# Tuning a nanobody against a DtxR-family regulator

The target is a Mn-dependent transcriptional regulator of the DtxR family, from Eubacterium.

Target sequence: MQKTESTENYLERILMLRQEKGNVRAIDVANALNFSKPSVSIAVKRLQEQGYLIVDDGHCLKLTPSGEAIAQKIYQRHCNLAALFMAVGVSEEQASTDACMIEHDISEETYQCLLNHYKSHFKG

Starting nanobody, numbered sequentially along the chain: EVQLVESGGGLVQPGGSLRLSCAASGFSFIFLPMAWFRQAPGKEREFVAESIFSIYKKYGASVVGRFTMSRDDSKNTVYLQMNSLRAEDTAVYYCAAREIFDDDKPYDYWGQGTLVTVSS

The predicted pose of the binder on its target:
Amino acid sequence: MQKTESTENYLERILMLRQEKGNVRAIDVANALNFSKPSVSIAVKRLQEQGYLIVDDGHCLKLTPSGEAIAQKIYQRHCNLAALFMAVGVSEEQASTDACMIEHDISEETYQCLLNHYKSHFKG
Amino acid sequence: EVQLVESGGGLVQPGGSLRLSCAASGFSFIFLPMAWFRQAPGKEREFVAESIFSIYKKYGASVVGRFTMSRDDSKNTVYLQMNSLRAEDTAVYYCAAREIFDDDKPYDYWGQGTLVTVSS
Repeated sequence: MQKTESTENYLERILMLRQEKGNVRAIDVANALNFSKPSVSIAVKRLQEQGYLIVDDGHCLKLTPSGEAIAQKIYQRHCNLAALFMAVGVSEEQASTDACMIEHDISEETYQCLLNHYKSHFKG
Repeated sequence: EVQLVESGGGLVQPGGSLRLSCAASGFSFIFLPMAWFRQAPGKEREFVAESIFSIYKKYGASVVGRFTMSRDDSKNTVYLQMNSLRAEDTAVYYCAAREIFDDDKPYDYWGQGTLVTVSS
């Protein structure tokens, strides 16, 4: 159970930082995840070897198309799960935390059913 | 039903700042993804920013680092703080919302727009 250091967790965080800040460096990822810089350095190398990201001449992390696809899917799931939790009264901070904890573990079927239930109960 | 009304547009000098507001009415839209788009004369509508609640934000490449989106739940209002404005930022700015976050789905609700002109 290494969700916090998983491939998906790193790729999602890189995407989120890029969306907010534009350029992402390893130190940004370390700070955002509260991981040591050596641990992030090892993970970046692994993600490069897997073909999910590259490091450009300015030391900025860039997602490859395959890395982007993984990151986008998980990020979408994260945001919608957090919204579901907030809709039933969970605070924003706790909803985000709980979404992080389960977004990699629930089946696509469960996620889609939850999302459809949310839409039918909060529409109009 | 959900209605979105933009305000705060106007004339501003290059390098200046402007804050746009979008007041929403209707159901609890505060959990909905809300976004800003802009359209300059003769150009296609361009994504500017999106906020999902108060903590998840996305910015278009042309504005990242200069624009900041925020929300005020108590007033059912989202804001776009635009800094370091350039002539290229001249456009009608539209507030938009969608029921779920999904990049493949269109926005469900749109405001009428507010004009921002950046000129010396």

All structures and binding outcomes here are computed predictions, with no affinity measurements behind them.

## Round 1: F53L, Y56K

In the binder's CDR2, F53 rests on target A82, A83, M86 and E92. Binder Y56 lies against target M16, H78 and C79, hydrogen-bonding to H78 and S96.

The calculation disfavors the pair. No reliable pose emerges, so lost aromatic packing is only a plausible cause.

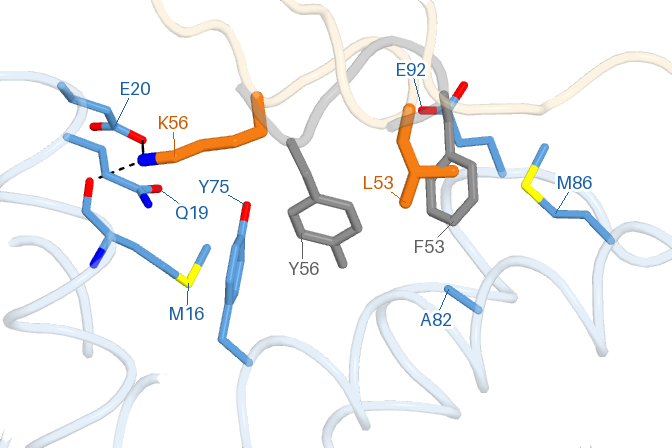
F53L and Y56K (old side chains gray, new orange) with target M16, Y75, M86 and E92 (blue). Each close-up shows one of several predicted models, with close polar atoms joined by dashes; only those that persist from model to model count as bonds in the text.

## Round 2: F27L, Y56L

Leucine replaces both binder F27, a CDR1 residue touching target F122, and the hydrogen-bonding Y56.

Predicted affinity is lower than for the starting design, and the pose is uncertain. Leucine stays hydrophobic but lacks tyrosine's hydroxyl, which may matter.

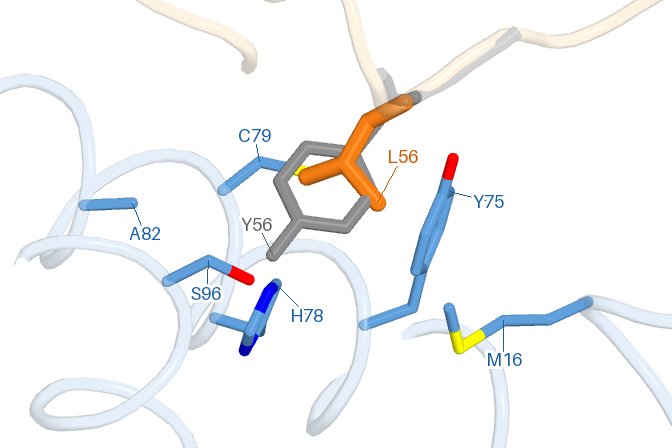
Y56L with target M16, H78, C79 and S96.

## Round 3: F53L, Y56K, F101E

The first round's pair returns with a CDR3 change. Binder F101 contacts target Y75, Q76 and C79, and its backbone bonds to N80.

This variant is disfavored and cannot be placed reliably. Putting charges where two rings packed is probably costly.

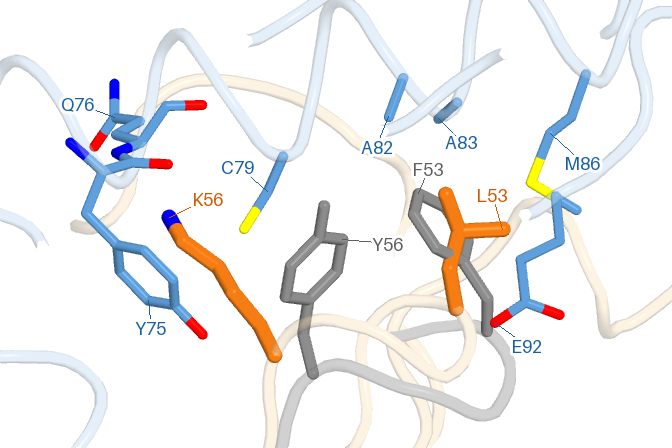
F53L and Y56K overlaid on the earlier pose, with target C79, A82 and M86.

## Round 4: Y56D, K57A

Binder Y56, beside target H78, becomes aspartate. Binder K57, which only grazes target Q19, E20 and Y75, becomes alanine.

Predicted affinity falls, with no dependable pose. A short acid seems a poor substitute for a ring lying against methionine and cysteine.

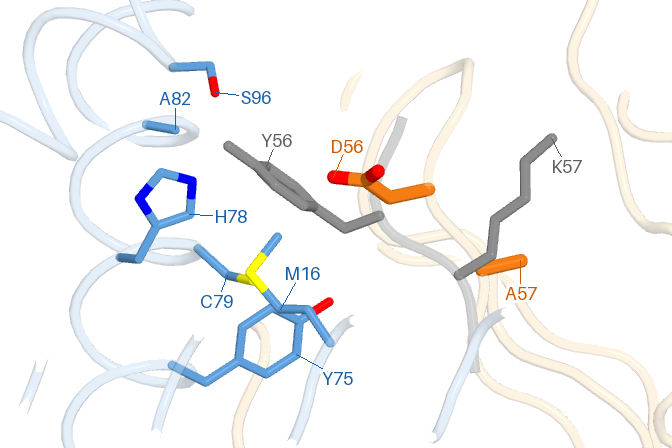
Y56D and K57A with target M16, H78 and C79.

## Round 5: Y59S, F101K

Binder Y59 bonds backbone to backbone with target Q19 and leans on E20, while binder F101 covers target Y75, Q76 and C79.

The combination is disfavored by the calculation. Its geometry is unresolved, and losing either ring could be responsible.

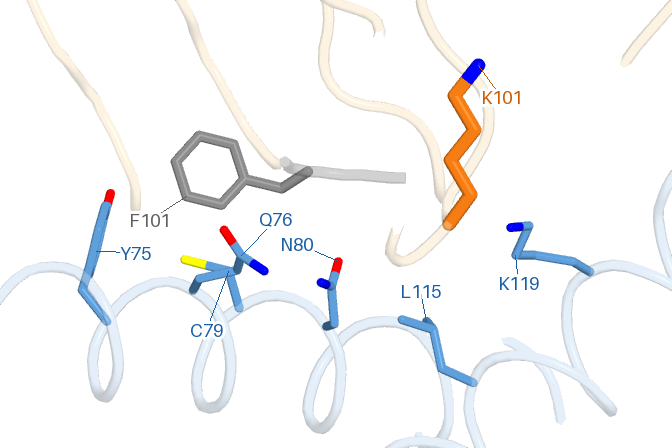
F101K overlaid on the earlier pose, with target Y75, Q76 and C79.

## Round 6: I52Y, K57Q, F101H

Binder I52, which touches target C79, changes along with the lightly engaged K57 and the well-packed F101.

Predicted affinity is lower. Without a trustworthy pose, contacts cannot show which change is at fault.

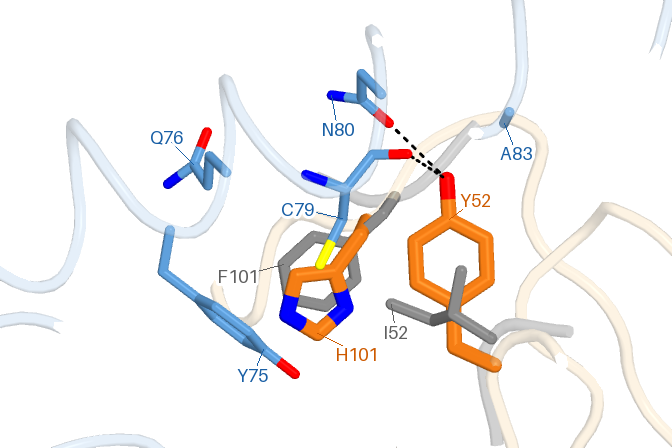
I52Y and F101H with target Y75, C79 and N80.

## Round 7: Y56I, D102P

Isoleucine replaces binder Y56 beside target H78, and proline replaces binder D102, which meets target Q76.

The calculation disfavors this variant and leaves its placement uncertain. Missing tyrosine hydrogen bonds or a constrained CDR3 backbone might explain it.

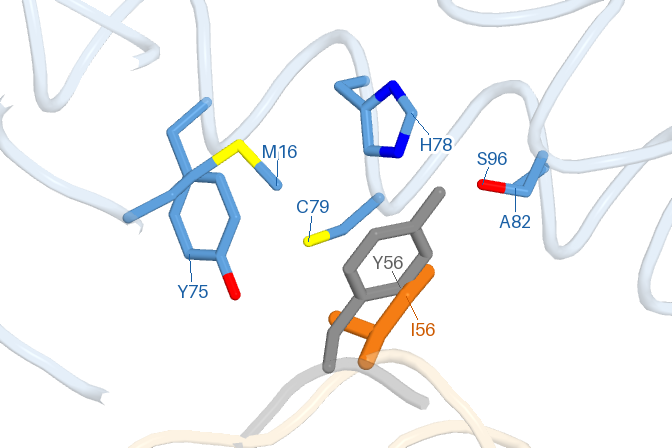
Y56I with target M16, H78 and S96.

## Round 8: I52Y, D102E

Two binder side chains grow: I52 against target C79, and D102 against target Q76.

Predicted affinity drops, so the starting design remains the running best. Crowding is possible, but there is no reliable pose to check.

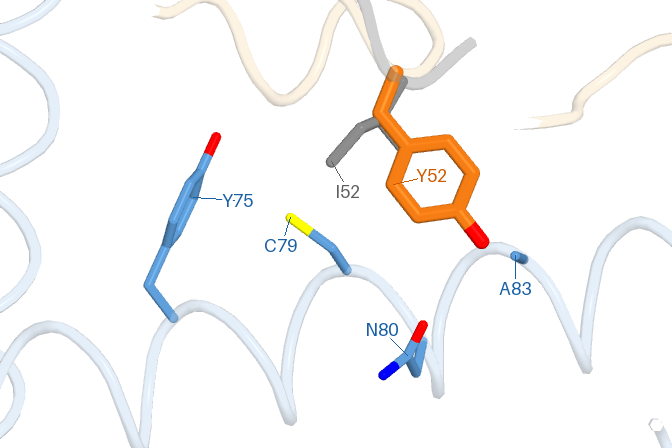
I52Y with target C79, N80 and A83.

## Round 9: S28N, I55K, D103Q

Binder S28 has no stable contact. Binder I55 touches target E92 and bonds to it through the backbone, while binder D103 brushes target Q72 and Q76.

The calculation favors the trio, which becomes the running best. Binder K55 keeps the backbone bond and reaches target S96, binder Q103 settles against target Q72, and binder N28 stays free. Binder Y56 and I100 lose packing against target C79 and Y118, respectively. Lysine may suit the target's acidic E92 and E93, but no change is isolated.

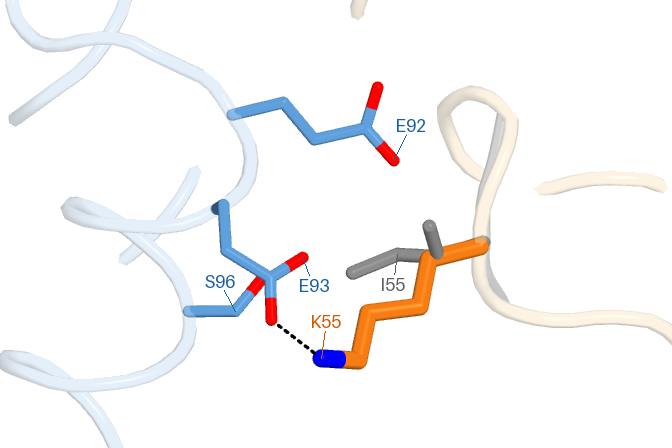
I55K with target E92, E93 and S96.

## Round 10: F53L

In the running best, binder F53 spans target C79, A82, A83, M86 and E92.

Predicted affinity is higher, and the change is kept. Leucine retains target A82, A83 and M86. Binder Y56 gains target Y75 and C79, and binder I100 recovers target Y118. A smaller hydrophobe may let neighboring residues seat better. This points to Y56K as the liability in round 1, although the background differs.

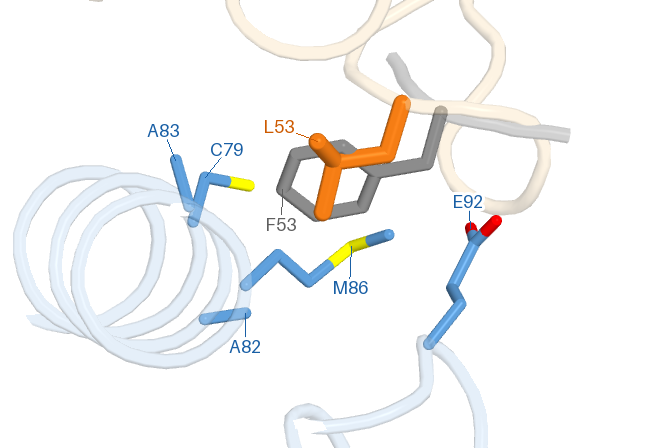
F53L with target A82, A83 and M86.

## Round 11: I30M

Binder I30, in CDR1, makes only glancing contact with target M86.

Predicted affinity is essentially unchanged, so isoleucine stays. Methionine finds no lasting partner, suggesting little is at stake here.

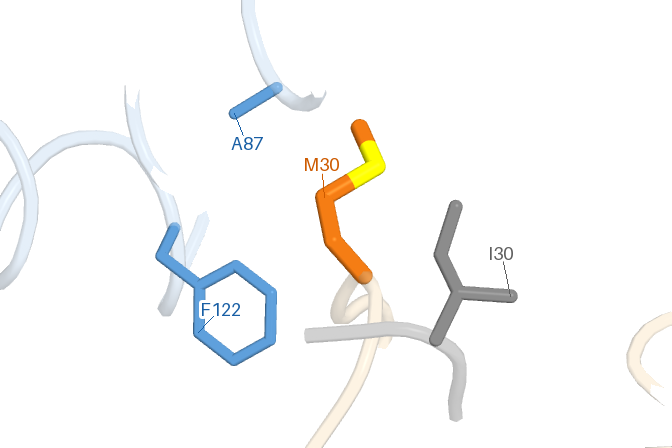
I30M with target A87 and F122, the old binder overlaid on the new pose.

## Round 12: I52Y

Binder I52, against target C79, now changes alone.

The calculation strongly disfavors it. Tyrosine keeps target C79 and hydrogen-bonds to N80, but binder L53 trades target A82 and M86 for C79, and binder K55 loses its backbone bond to target E92. The larger ring probably displaces CDR2, costing more than the new bond returns.

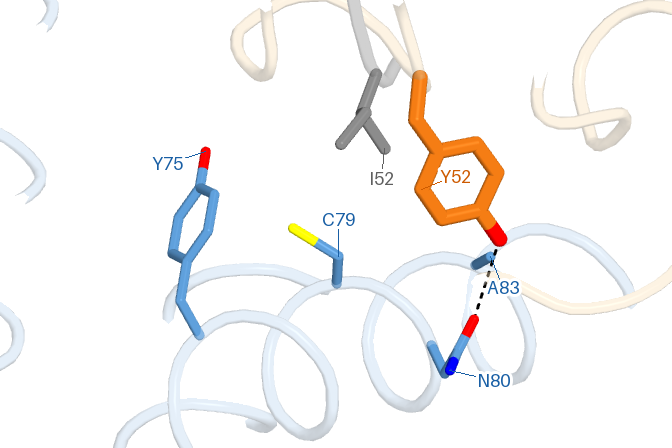
I52Y with target Y75, C79 and N80.

## Round 13: P106R, D108H

Neither of these binder CDR3 residues has a persistent target contact.

Predicted affinity rises, and both changes join the running best. Neither new residue engages the target either. Binder I30 and F31 gain target A83, while binder F31 loses target M86 and binder I100 loses target Y118 and K119. The binder's framework D73 also approaches the like-charged target E92. These mixed shifts do not explain the gain, which may be an indirect effect of loop shape or charge.

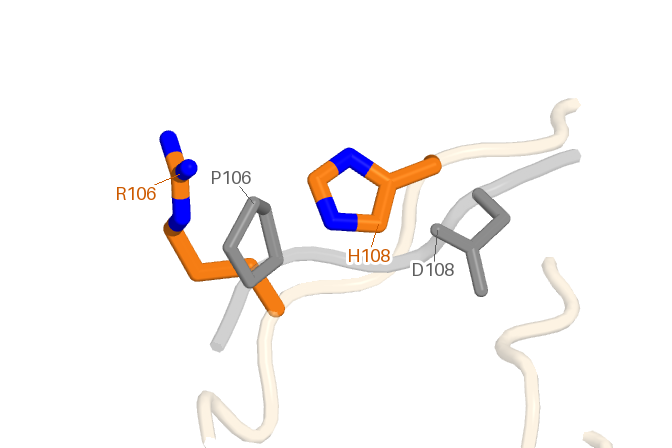
P106R and D108H, with no target residue near enough to draw.

## Round 14: S54Q, F101P

Binder S54 bonds to target E92 through both backbone and side chain. Binder F101 by now sits among target N80, L84, L115, Y118 and K119, with a backbone bond to K119.

The pair is disfavored by the calculation. Glutamine keeps the backbone bond to target E92, but its side chain only packs there. Proline loses target L84, Y118 and the K119 bond. CDR1 also loses contacts, and these losses apparently outweigh new ones made by binder I100 and D102.

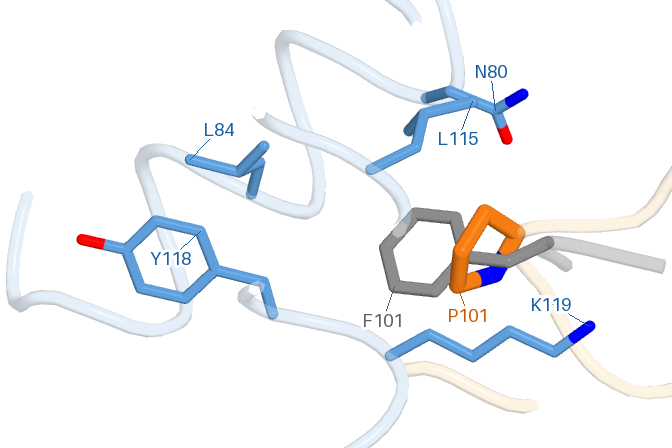
F101P with target L84, L115 and Y118.

## Round 15: K55L

Binder K55 touches target E92 and S96 and now forms a salt bridge with E93.

The calculation has no clear preference, and lysine stays. Leucine keeps the packing and backbone bond at target E92, suggesting that the salt bridge is dispensable and that lysine alone may not explain round 9.

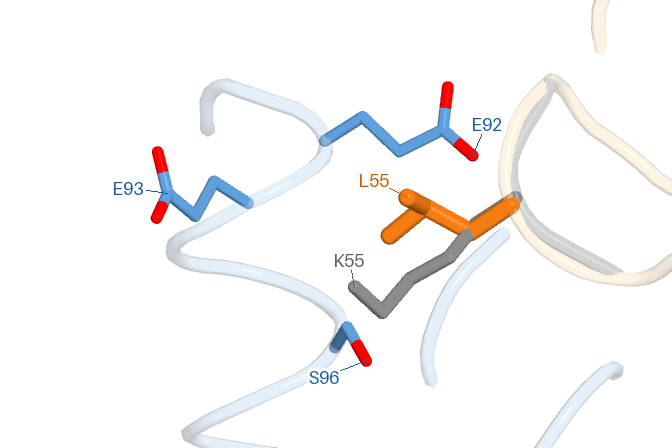
K55L with target E92, E93 and S96.

## Round 16: S54Q

Binder S54, whose hydroxyl and backbone bond to target E92, changes by itself.

Predicted affinity holds about level, and serine is retained. Glutamine preserves only the backbone bond, so the hydroxyl seems to add little.

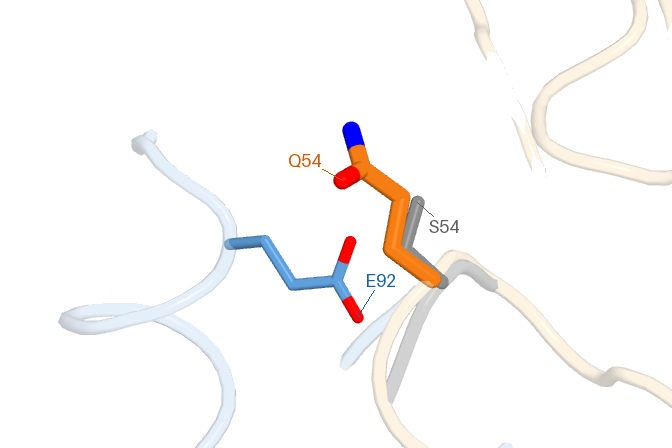
S54Q with target E92.

## Round 17: F101P

Proline alone replaces binder F101 in the target patch around L84, L115 and Y118.

Lower predicted affinity follows. Proline contacts only target L115, and binder D102 swaps its salt bridge with target K123 for a backbone bond to target Q76. Proline's small ring probably underfills the patch, which could also account for round 14.

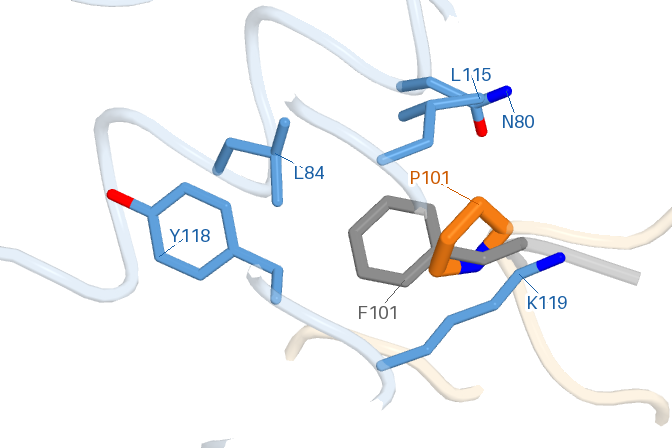
F101P with target L84, L115 and K119.

## Round 18: F101P, K105G

The same proline change accompanies glycine at binder K105, which hydrogen-bonds to target Q72 and lies along Q76.

The calculation disfavors the combination. Proline touches target N80, A83, L84 and Y118 but loses L115 and K119, while glycine merely skims Q76. Despite new packing by binder F31 and I100, added flexibility apparently does not compensate for the missing phenyl ring.

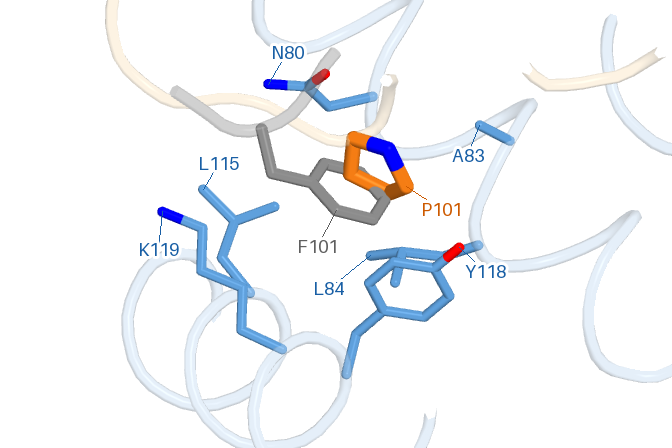
F101P with target N80, A83, L84 and Y118.

## What the predictions favor

The overall best design comes from round 13 and carries S28N, F53L, I55K, D103Q, P106R and D108H. Its predicted affinity is far higher than the starting design's, and its interface is modelled with confidence.

Final sequence: EVQLVESGGGLVQPGGSLRLSCAASGFNFIFLPMAWFRQAPGKEREFVAESILSKYKKYGASVVGRFTMSRDDSKNTVYLQMNSLRAEDTAVYYCAAREIFDQDKRYHYWGQGTLVTVSS

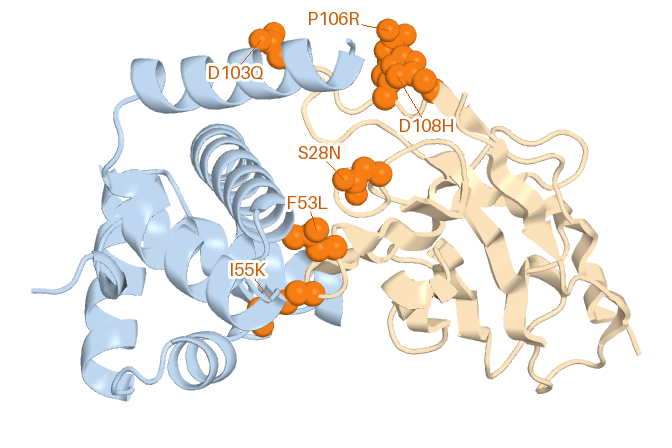
The final complex, with the target pale blue, the binder pale orange and changed side chains as orange spheres.

The predictions favor a binder anchored by two aromatic residues. Tyrosine at 56 combines packing with hydrogen bonds to target H78 and S96. Every variant replacing it is disfavored, though it is never changed alone. Phenylalanine at 101 covers the hydrophobic patch at target L84, L115 and Y118.

In CDR2, medium-sized aliphatic side chains are preferred: isoleucine at 52 against target C79, and leucine at 53 against target A82, A83 and M86. Binder positions 54 and 55 tolerate the alternatives tried, all of which keep their backbone bonds to target E92. Binder R106 and H108 are favored together without direct contact.

The calculations argue against a bulky ring at binder position 52, proline at 101, and variants that trade either aromatic anchor for a charged or smaller residue.